# Minibinder variants against a DUF4145 domain-containing protein

Target, a DUF4145 domain-containing protein from Gammaproteobacteria: MSAYSNKYEEFLFHRIDDSDLLTGFVIGHLVIEHLLEEIILNYDSKLKEHFLSLAHGRKITLINSLGLVPDDVASCLHSINKMRNKFAHQLGYEPNKGELLNLISKCKASFNDMTDGFEQLHGALTDSDSLLEVQEKFGVGLADLFIQVVYDLEGYANKDD

Starting binder: MTKRERRQAAFEKEYARLLAGVEAGASPEEVKKLWRRLSLVKPAGPMNPRMLEIKQFIEENVR

The two are predicted to dock like this:
């Protein structure tokens, strides 16, 4: 069993299912970074020290340049990082429904093997008039998004046998 | 294991937890929590009849 898929699912559910968007993106960003590090360690453990020194966006670019994730997946990870950076640098930043829907739709077009939760989140953002209503149903921190990201990235960290 | 097999195993684990809770007489609120966990891992697609029954139970008994 992959140690990363089970522990990240529990961690994300426990930490962000009933939290706010800021906490969701901060915690999701950390989980993504750990997964990127696992991808590089499985590829070549000698790269660890260099990789750990890179900023998050540079880690995504390196993993993509090495061919370890597809271009569309890397683009989604960059978009998640850009939104997290807005939370980190803009006092009081709150994305609107349209911004979140754009991000979720991009991920939906790029990721494989969707979960019910992620499909339902995309549908709710599409159909609802209110971001608050969507957040109340799917957790404030959007655990459905980050659990979906874990599943897609876990596949690149762990080769099929 | 392939990626698909690992994801199916995660679904089966959470589905077994849901069924065990229902069979043990868990409250509607606890069944809803188990359902929420299942939705996070379930591959997108139709629900089997047992899942549809449990969803209806939640909808009728949780506000």
């Amino acid at each position: 069993m992959s140690a990363y898929s089970n522990k990240y699912e529990e961690f994300l559910f426990h930490r962000i299912d009933d939290s706010d968007l800021l906490t969701g993106f901060v915690i999701g960003h950390l989980v993504i970074e750990h997964l990127l590090e696992e991808i590089i360690l499985n590829y070549d453990s000698k790269l660890k020290e260099h990789f750990l020194s890179l900023a998050h966006g540079r880690k995504i670019t390196l993993i993509n340049s090495l061919g370890l994730v597809p271009d569309d997946v890397a683009s989604c990870l960059h978009s998640i990082n850009k939104m997290r950076n807005k939370f980190a640098h803009q006092l009081g930043y709150e994305p609107n429904k349209g911004e979140l829907l754009n991000l979720i739709s991009k991920c939906k077009a790029s990721f494989n093997d969707m979960t019910d939760g992620f499909e339902q989140l995309h549908g709710a953002l599409t159909d609802s008039d209110s971001l608050l209503e969507v957040q109340e149903k799917f957790g404030v921190g959007l655990a459905d998004l980050f659990i979906q990201v874990v599943y897609d990235l876990e596949g690149y960290a762990n080769k099929d046998d | 294991m392939t990626k698909r097999e690992r994801r199916q195993a995660a679904f089966e684990k959470e589905y077994a937890r849901l069924l065990a809770g229902v069979e043990a007489g868990a409250s509607p609120e606890e069944v809803k929590k188990l359902w929420r966990r299942l939705s996070l891992v379930k591959p997108a697609g139709p629900m089997n009849p047992r899942m549809l029954e449990i969803k209806q139970f939640i909808e009728e008994n949780v506000r």

All structures and binding changes here are computed predictions, not observations.

## Glutamine in place of Arg37

With glutamine in place of binder Arg37, predicted binding weakens relative to the starting design, which remains the incumbent. This helix 2 position still touches target Phe13 but loses its salt bridge to target Glu10, which appears useful in this sequence.

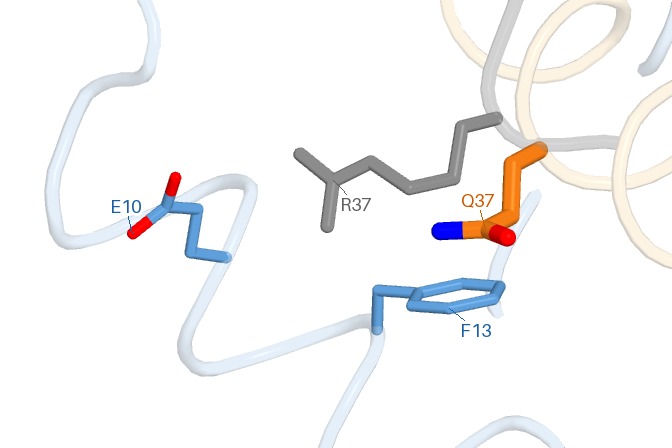
Glutamine (orange) in place of Arg37 (gray), with target Glu10 and Phe13 (blue). Here and below, any dashes link polar atoms that lie close in one sampled model; the description keeps to bonds found in a majority of the models.

## Leucine in place of Arg6

Per the model, leucine in place of binder Arg6 moves binding downward. In helix 1, arginine forms a salt bridge with target Glu154. Leucine rests against target Tyr4 instead, apparently a poor exchange.

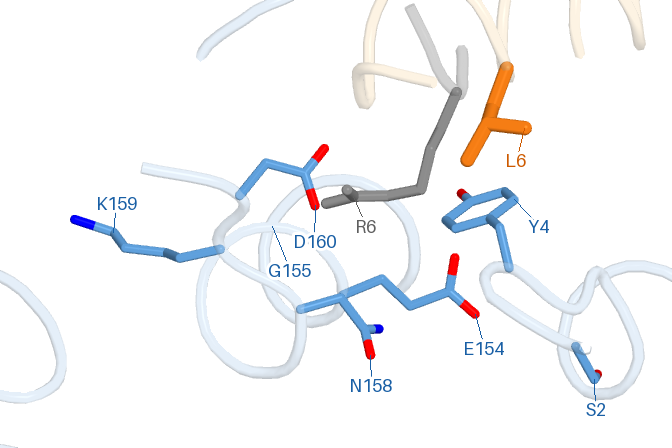
Leucine in place of Arg6, with target Tyr4 and Glu154.

## Histidine in place of Thr2, glutamine in place of Arg7

Think of histidine in place of binder Thr2 plus glutamine in place of Arg7 as a predicted downgrade. The original residues touch target Asp160, Asp113 and Tyr151. The variant cannot be placed reliably, so its contacts offer no explanation.

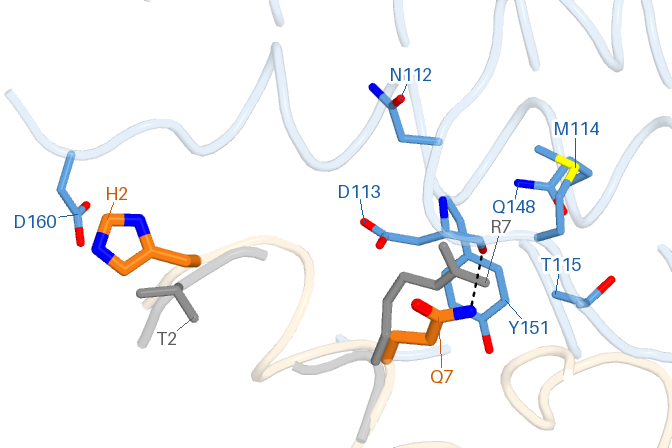
Histidine and glutamine in place of Thr2 and Arg7, with target Asp113, Tyr151 and Asp160.

## Threonine in place of Arg37

For threonine in place of binder Arg37, the prediction is weaker binding than the incumbent's. Like glutamine, it keeps touching target Phe13 but has no charge to pair with target Glu10.

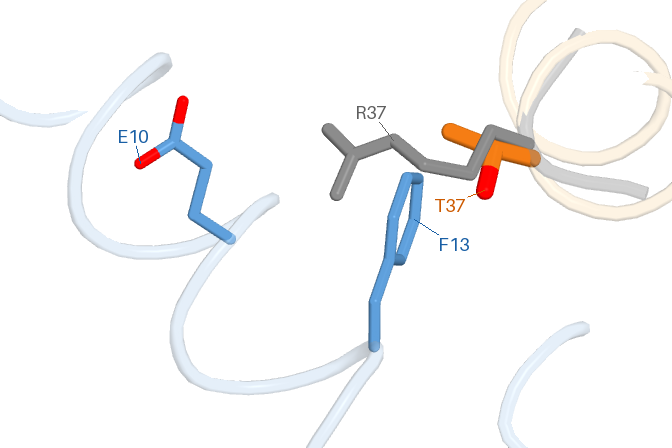
Threonine in place of Arg37, with target Glu10 and Phe13.

## Isoleucine in place of Arg6

Modelled binding falls with isoleucine in place of binder Arg6. A second hydrophobic residue trades the salt bridge to target Glu154 for contact with target Tyr4, suggesting that charge matters here.

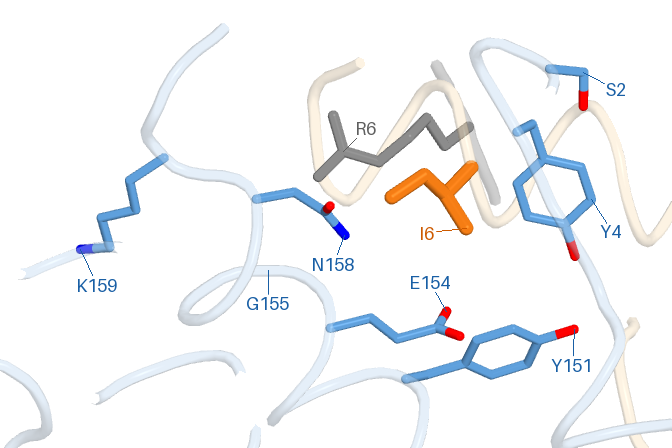
Isoleucine in place of Arg6, with target Tyr4 and Glu154.

## Histidine in place of Gly45

Histidine in place of binder Gly45 is a computed downgrade. The loop glycine's backbone hydrogen-bonds to target Asp116. A side chain might disturb that geometry, but the variant's placement is too uncertain to tell.

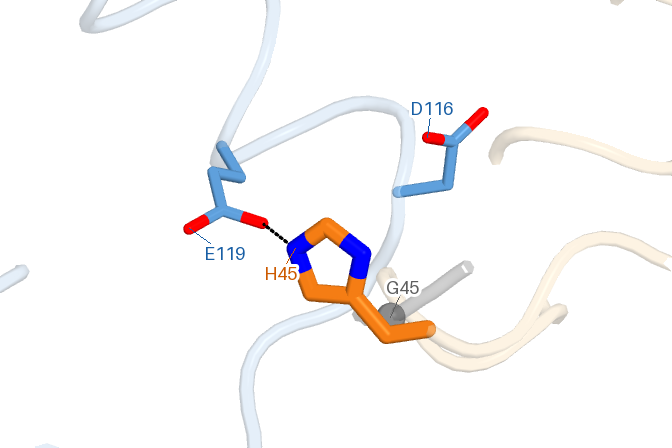
Histidine in place of Gly45, with target Asp116 and Glu119.

## Phenylalanine in place of Glu14, asparagine in place of Ser39

With phenylalanine in place of binder Glu14 and asparagine in place of Ser39, predicted binding improves. Glu14 has no stable contact, while Phe14 grazes target Glu9 and Glu10. Asn39 keeps the backbone hydrogen bond to target Gly117 and adds a bond to target Gln120. Either that bond or removing a negative charge near acidic residues could help. Both swaps join the incumbent.

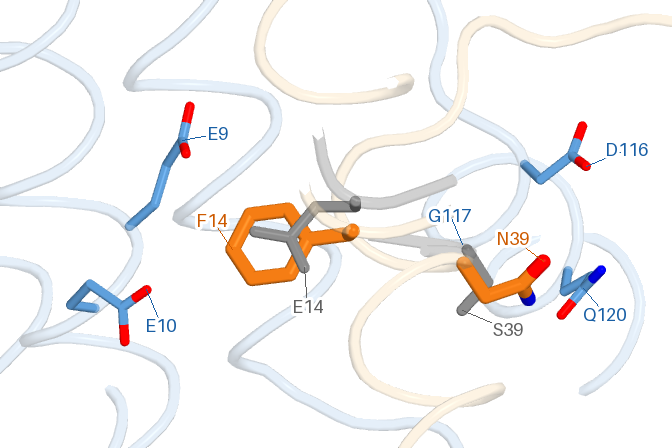
Phenylalanine and asparagine in place of Glu14 and Ser39, with target Glu9, Glu10, Gly117 and Gln120.

## Asparagine in place of Arg6

Per the model, asparagine in place of binder Arg6 sends binding sharply downward. It too touches target Tyr4 and abandons target Glu154, so polarity alone seems unable to replace a long, charged side chain.

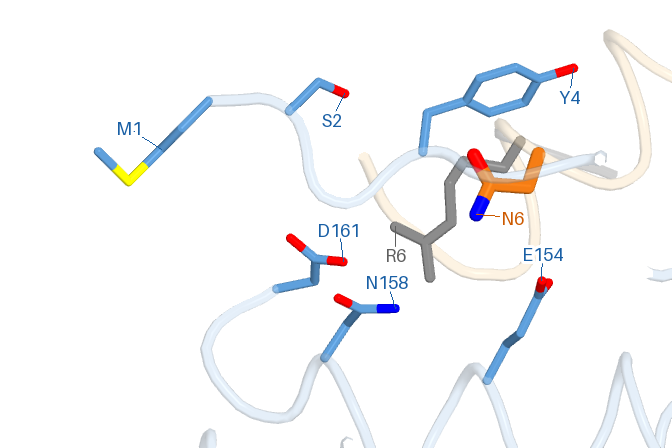
Asparagine in place of Arg6, with target Tyr4 and Glu154.

## Tyrosine in place of Phe14

Think of tyrosine in place of binder Phe14 as neutral for predicted binding. It adds hydrogen bonds to target Glu9 and Glu10, which may only repay the cost of displacing water. Phe14 stays.

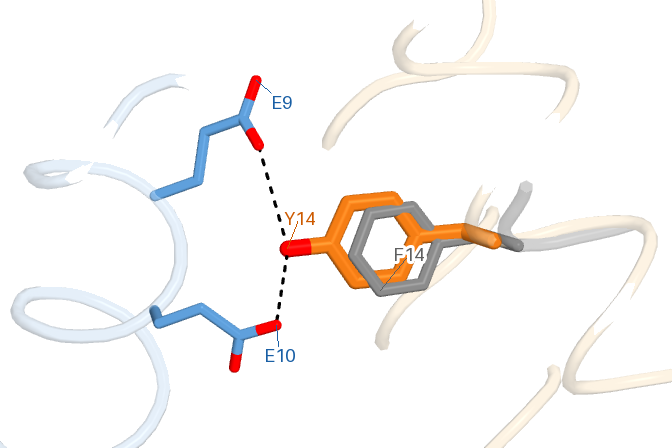
Tyrosine in place of Phe14, with target Glu9 and Glu10.

## Glutamine in place of Arg37

Glutamine in place of binder Arg37 now improves predicted binding and joins the incumbent. The salt bridge to target Glu10 again disappears, but binder Arg36 regains contact with target Phe138, and binder Val41 reaches target Glu9. The same swap hurt before Phe14 and Asn39 arrived. Perhaps arginine's charge is less useful once binder Glu14 is gone.

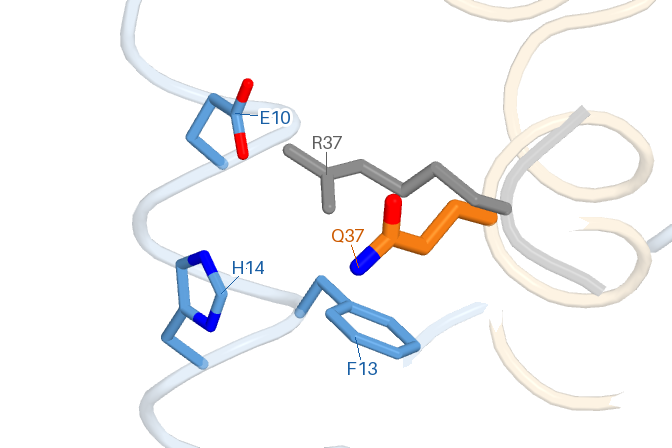
Glutamine in place of Arg37, with target Glu10, Phe13 and His14.

## Glutamine in place of Ala44

Modelled binding drops steeply with glutamine in place of binder Ala44. It keeps the backbone bond to target Met114 and reaches target Glu119, but other hydrogen bonds vanish, including binder Gly45's to target Asp116. The extra bulk may displace the loop.

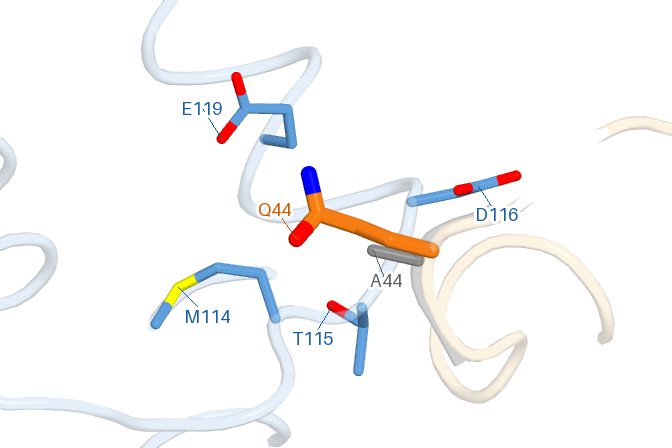
Glutamine in place of Ala44, with target Met114, Asp116 and Glu119.

## Tyrosines in place of Met1 and Leu40

Tyrosines in place of binder Met1 and Leu40 are a large predicted downgrade. Tyr1 exchanges a backbone bond to target Asp161 for contact with target Tyr4. Tyr40 retains leucine's packing and hydrogen-bonds to target Asp17, while binder Arg36 loses its salt bridge to target Asp144. Neither swap can be blamed alone.

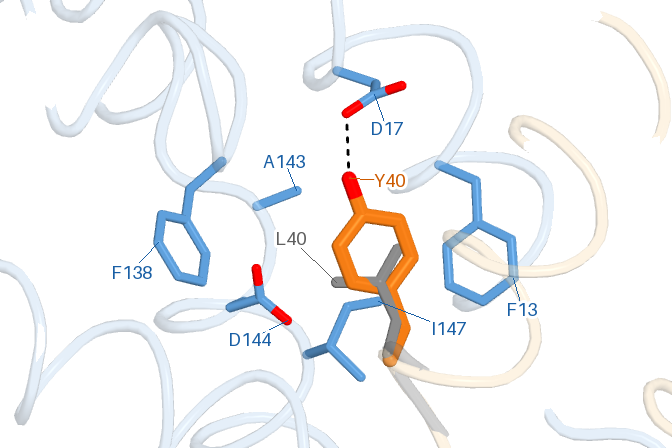
Tyrosine in place of Leu40, with target Phe13, Asp17 and Asp144.

## Asparagine in place of Arg36

For asparagine in place of binder Arg36, the prediction is weakened binding. Arginine pairs with target Asp17 and Asp144 and lies against target Phe13 and Phe138. Asparagine makes no lasting contact, probably because it is short and uncharged.

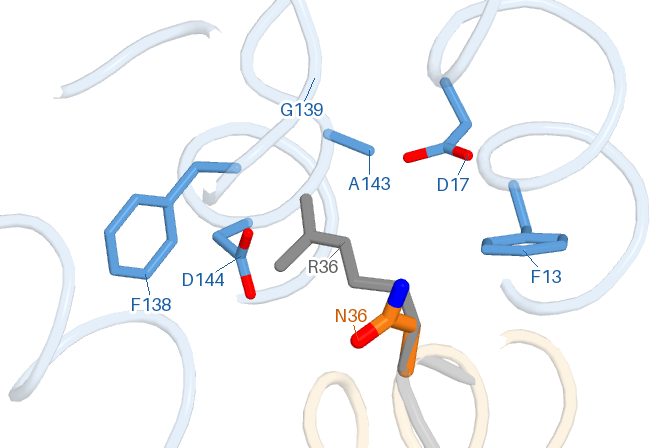
Asparagine in place of Arg36, with target Asp17, Phe138 and Asp144.

## Isoleucine in place of Met1, glutamine in place of Lys42

Computed binding moves far downward with isoleucine in place of binder Met1 and glutamine in place of Lys42. Ile1 loses the backbone bond to target Asp161. Gln42 keeps its backbone bond to target Asp116, but the salt bridge and binder Gly45's bond to that aspartate both go. Either swap could be responsible.

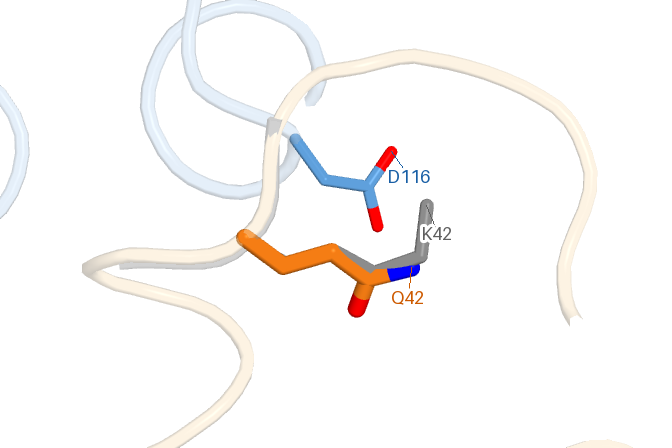
Glutamine in place of Lys42, with target Asp116.

## Phenylalanine in place of Leu40

Phenylalanine in place of binder Leu40 counts as neutral in the model, so the incumbent stands. The ring extends the packing to target Glu9 and Leu12, possibly offset by losses elsewhere, such as binder Met1's bond to target Asp161.

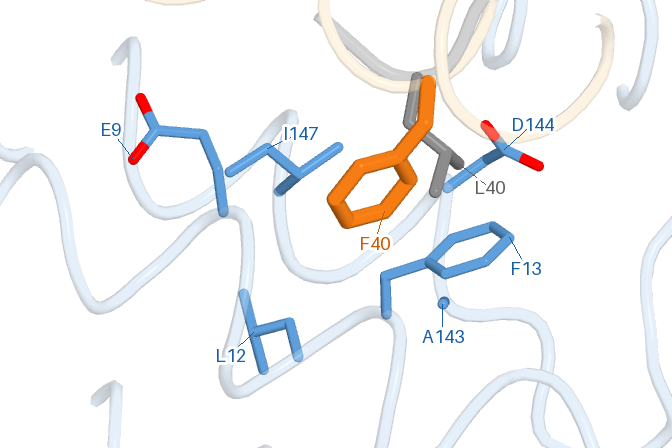
Phenylalanine in place of Leu40, with target Glu9, Leu12 and Phe13.

## Leucine in place of Asn39

With leucine in place of binder Asn39, predicted binding is essentially unchanged. The backbone bond to target Gly117 survives while the bond to target Gln120 goes, suggesting that the latter contributes little. Asn39 stays.

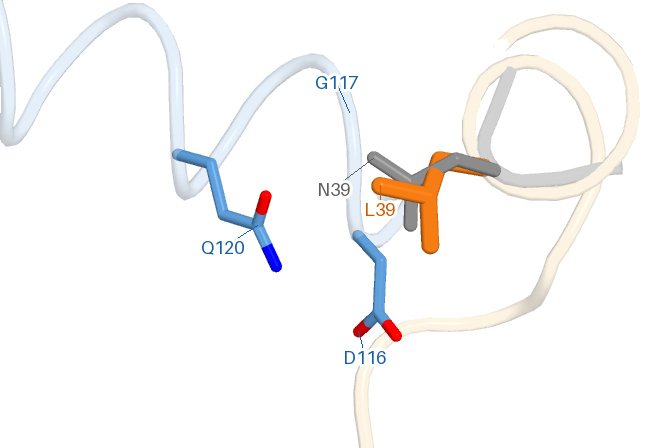
Leucine in place of Asn39, with target Gly117 and Gln120.

## Tyrosine in place of Arg7

Per the model, binding falls sharply with tyrosine in place of binder Arg7. Contacts with target Asp113 and Tyr151 persist, and target Thr115 is added, but binder Lys3 loses its salt bridge to Asp113. The ring may unsettle neighboring contacts.

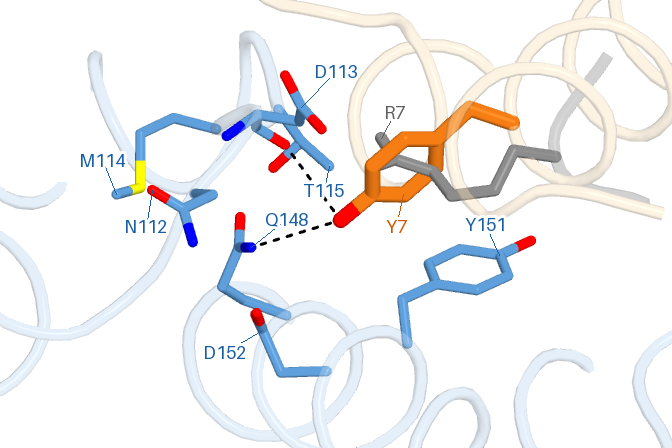
Tyrosine in place of Arg7, with target Asp113, Thr115 and Tyr151.

## Lysine in place of Arg7, glutamate in place of Phe14

Think of lysine in place of binder Arg7 plus glutamate in place of Phe14 as a large predicted downgrade. Lys7 keeps arginine's contacts and adds a salt bridge to target Asp113, while Glu14 puts negative charge beside target Glu10. Repulsion is plausible, though the two effects are not separated.

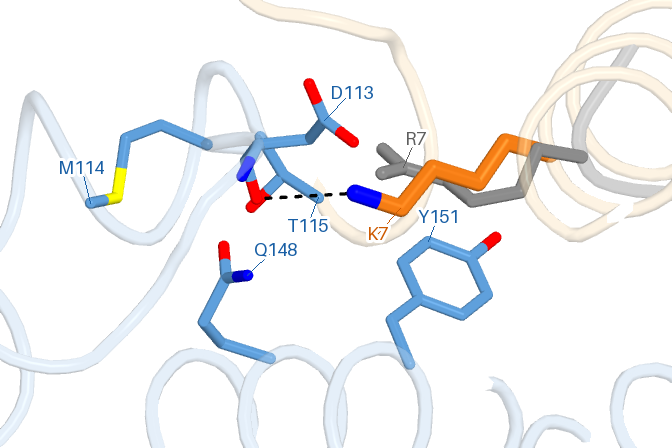
Lysine in place of Arg7, with target Asp113 and Tyr151.

## Arginine in place of Leu40

Arginine in place of binder Leu40 improves predicted binding and joins the incumbent. It leaves target Ile147 but still lies against target Phe13 and Ala143, and it forms salt bridges with target Asp17 and Asp144, taking the latter over from binder Arg36. A hydrocarbon stem with a positive tip seems to suit this partly hydrophobic, partly acidic patch.

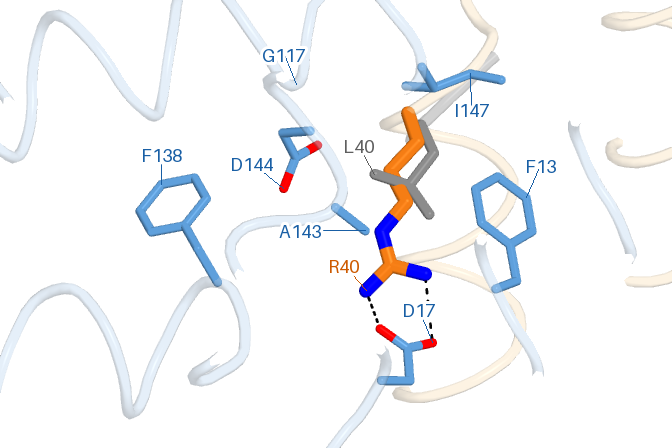
Arginine in place of Leu40, with target Phe13, Asp17 and Asp144.

## What this target wants from a binder

The best design carries Phe14, Gln37, Asn39 and Arg40 and is predicted to bind far better than the start: MTKRERRQAAFEKFYARLLAGVEAGASPEEVKKLWRQLNRVKPAGPMNPRMLEIKQFIEENVR

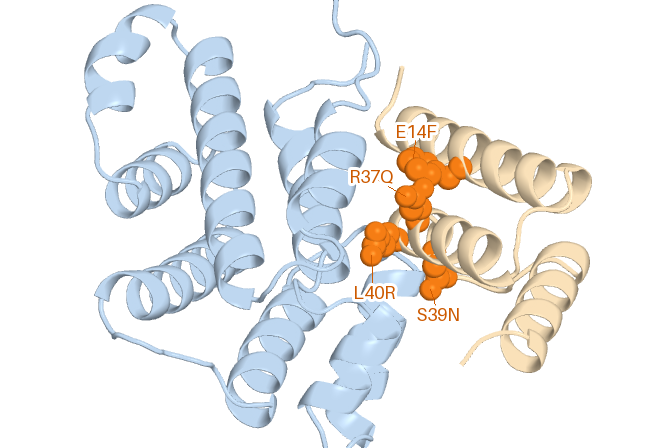
The final complex, with the target pale blue, the binder pale orange and changed side chains as orange spheres.

The predictions favor long, positive binder side chains facing the target's acids: Arg6 at Glu154, Arg36 at Asp17, and Arg40 at Asp17 and Asp144. They also favor keeping binder Arg7 against target Tyr151. Paired swaps give less direct support to binder Lys42 at target Asp116 and to an aromatic residue over glutamate at binder position 14.

In the binder's loop, the predictions favor small Ala44 and Gly45, which bond through their backbones. Binder position 39 accepts asparagine or leucine, while glutamine at 37 helps only after the swaps at 14 and 39. The model argues against neutralizing binder Arg6 or Arg36, enlarging the small loop residues, and assuming that extra contacts alone mean tighter binding.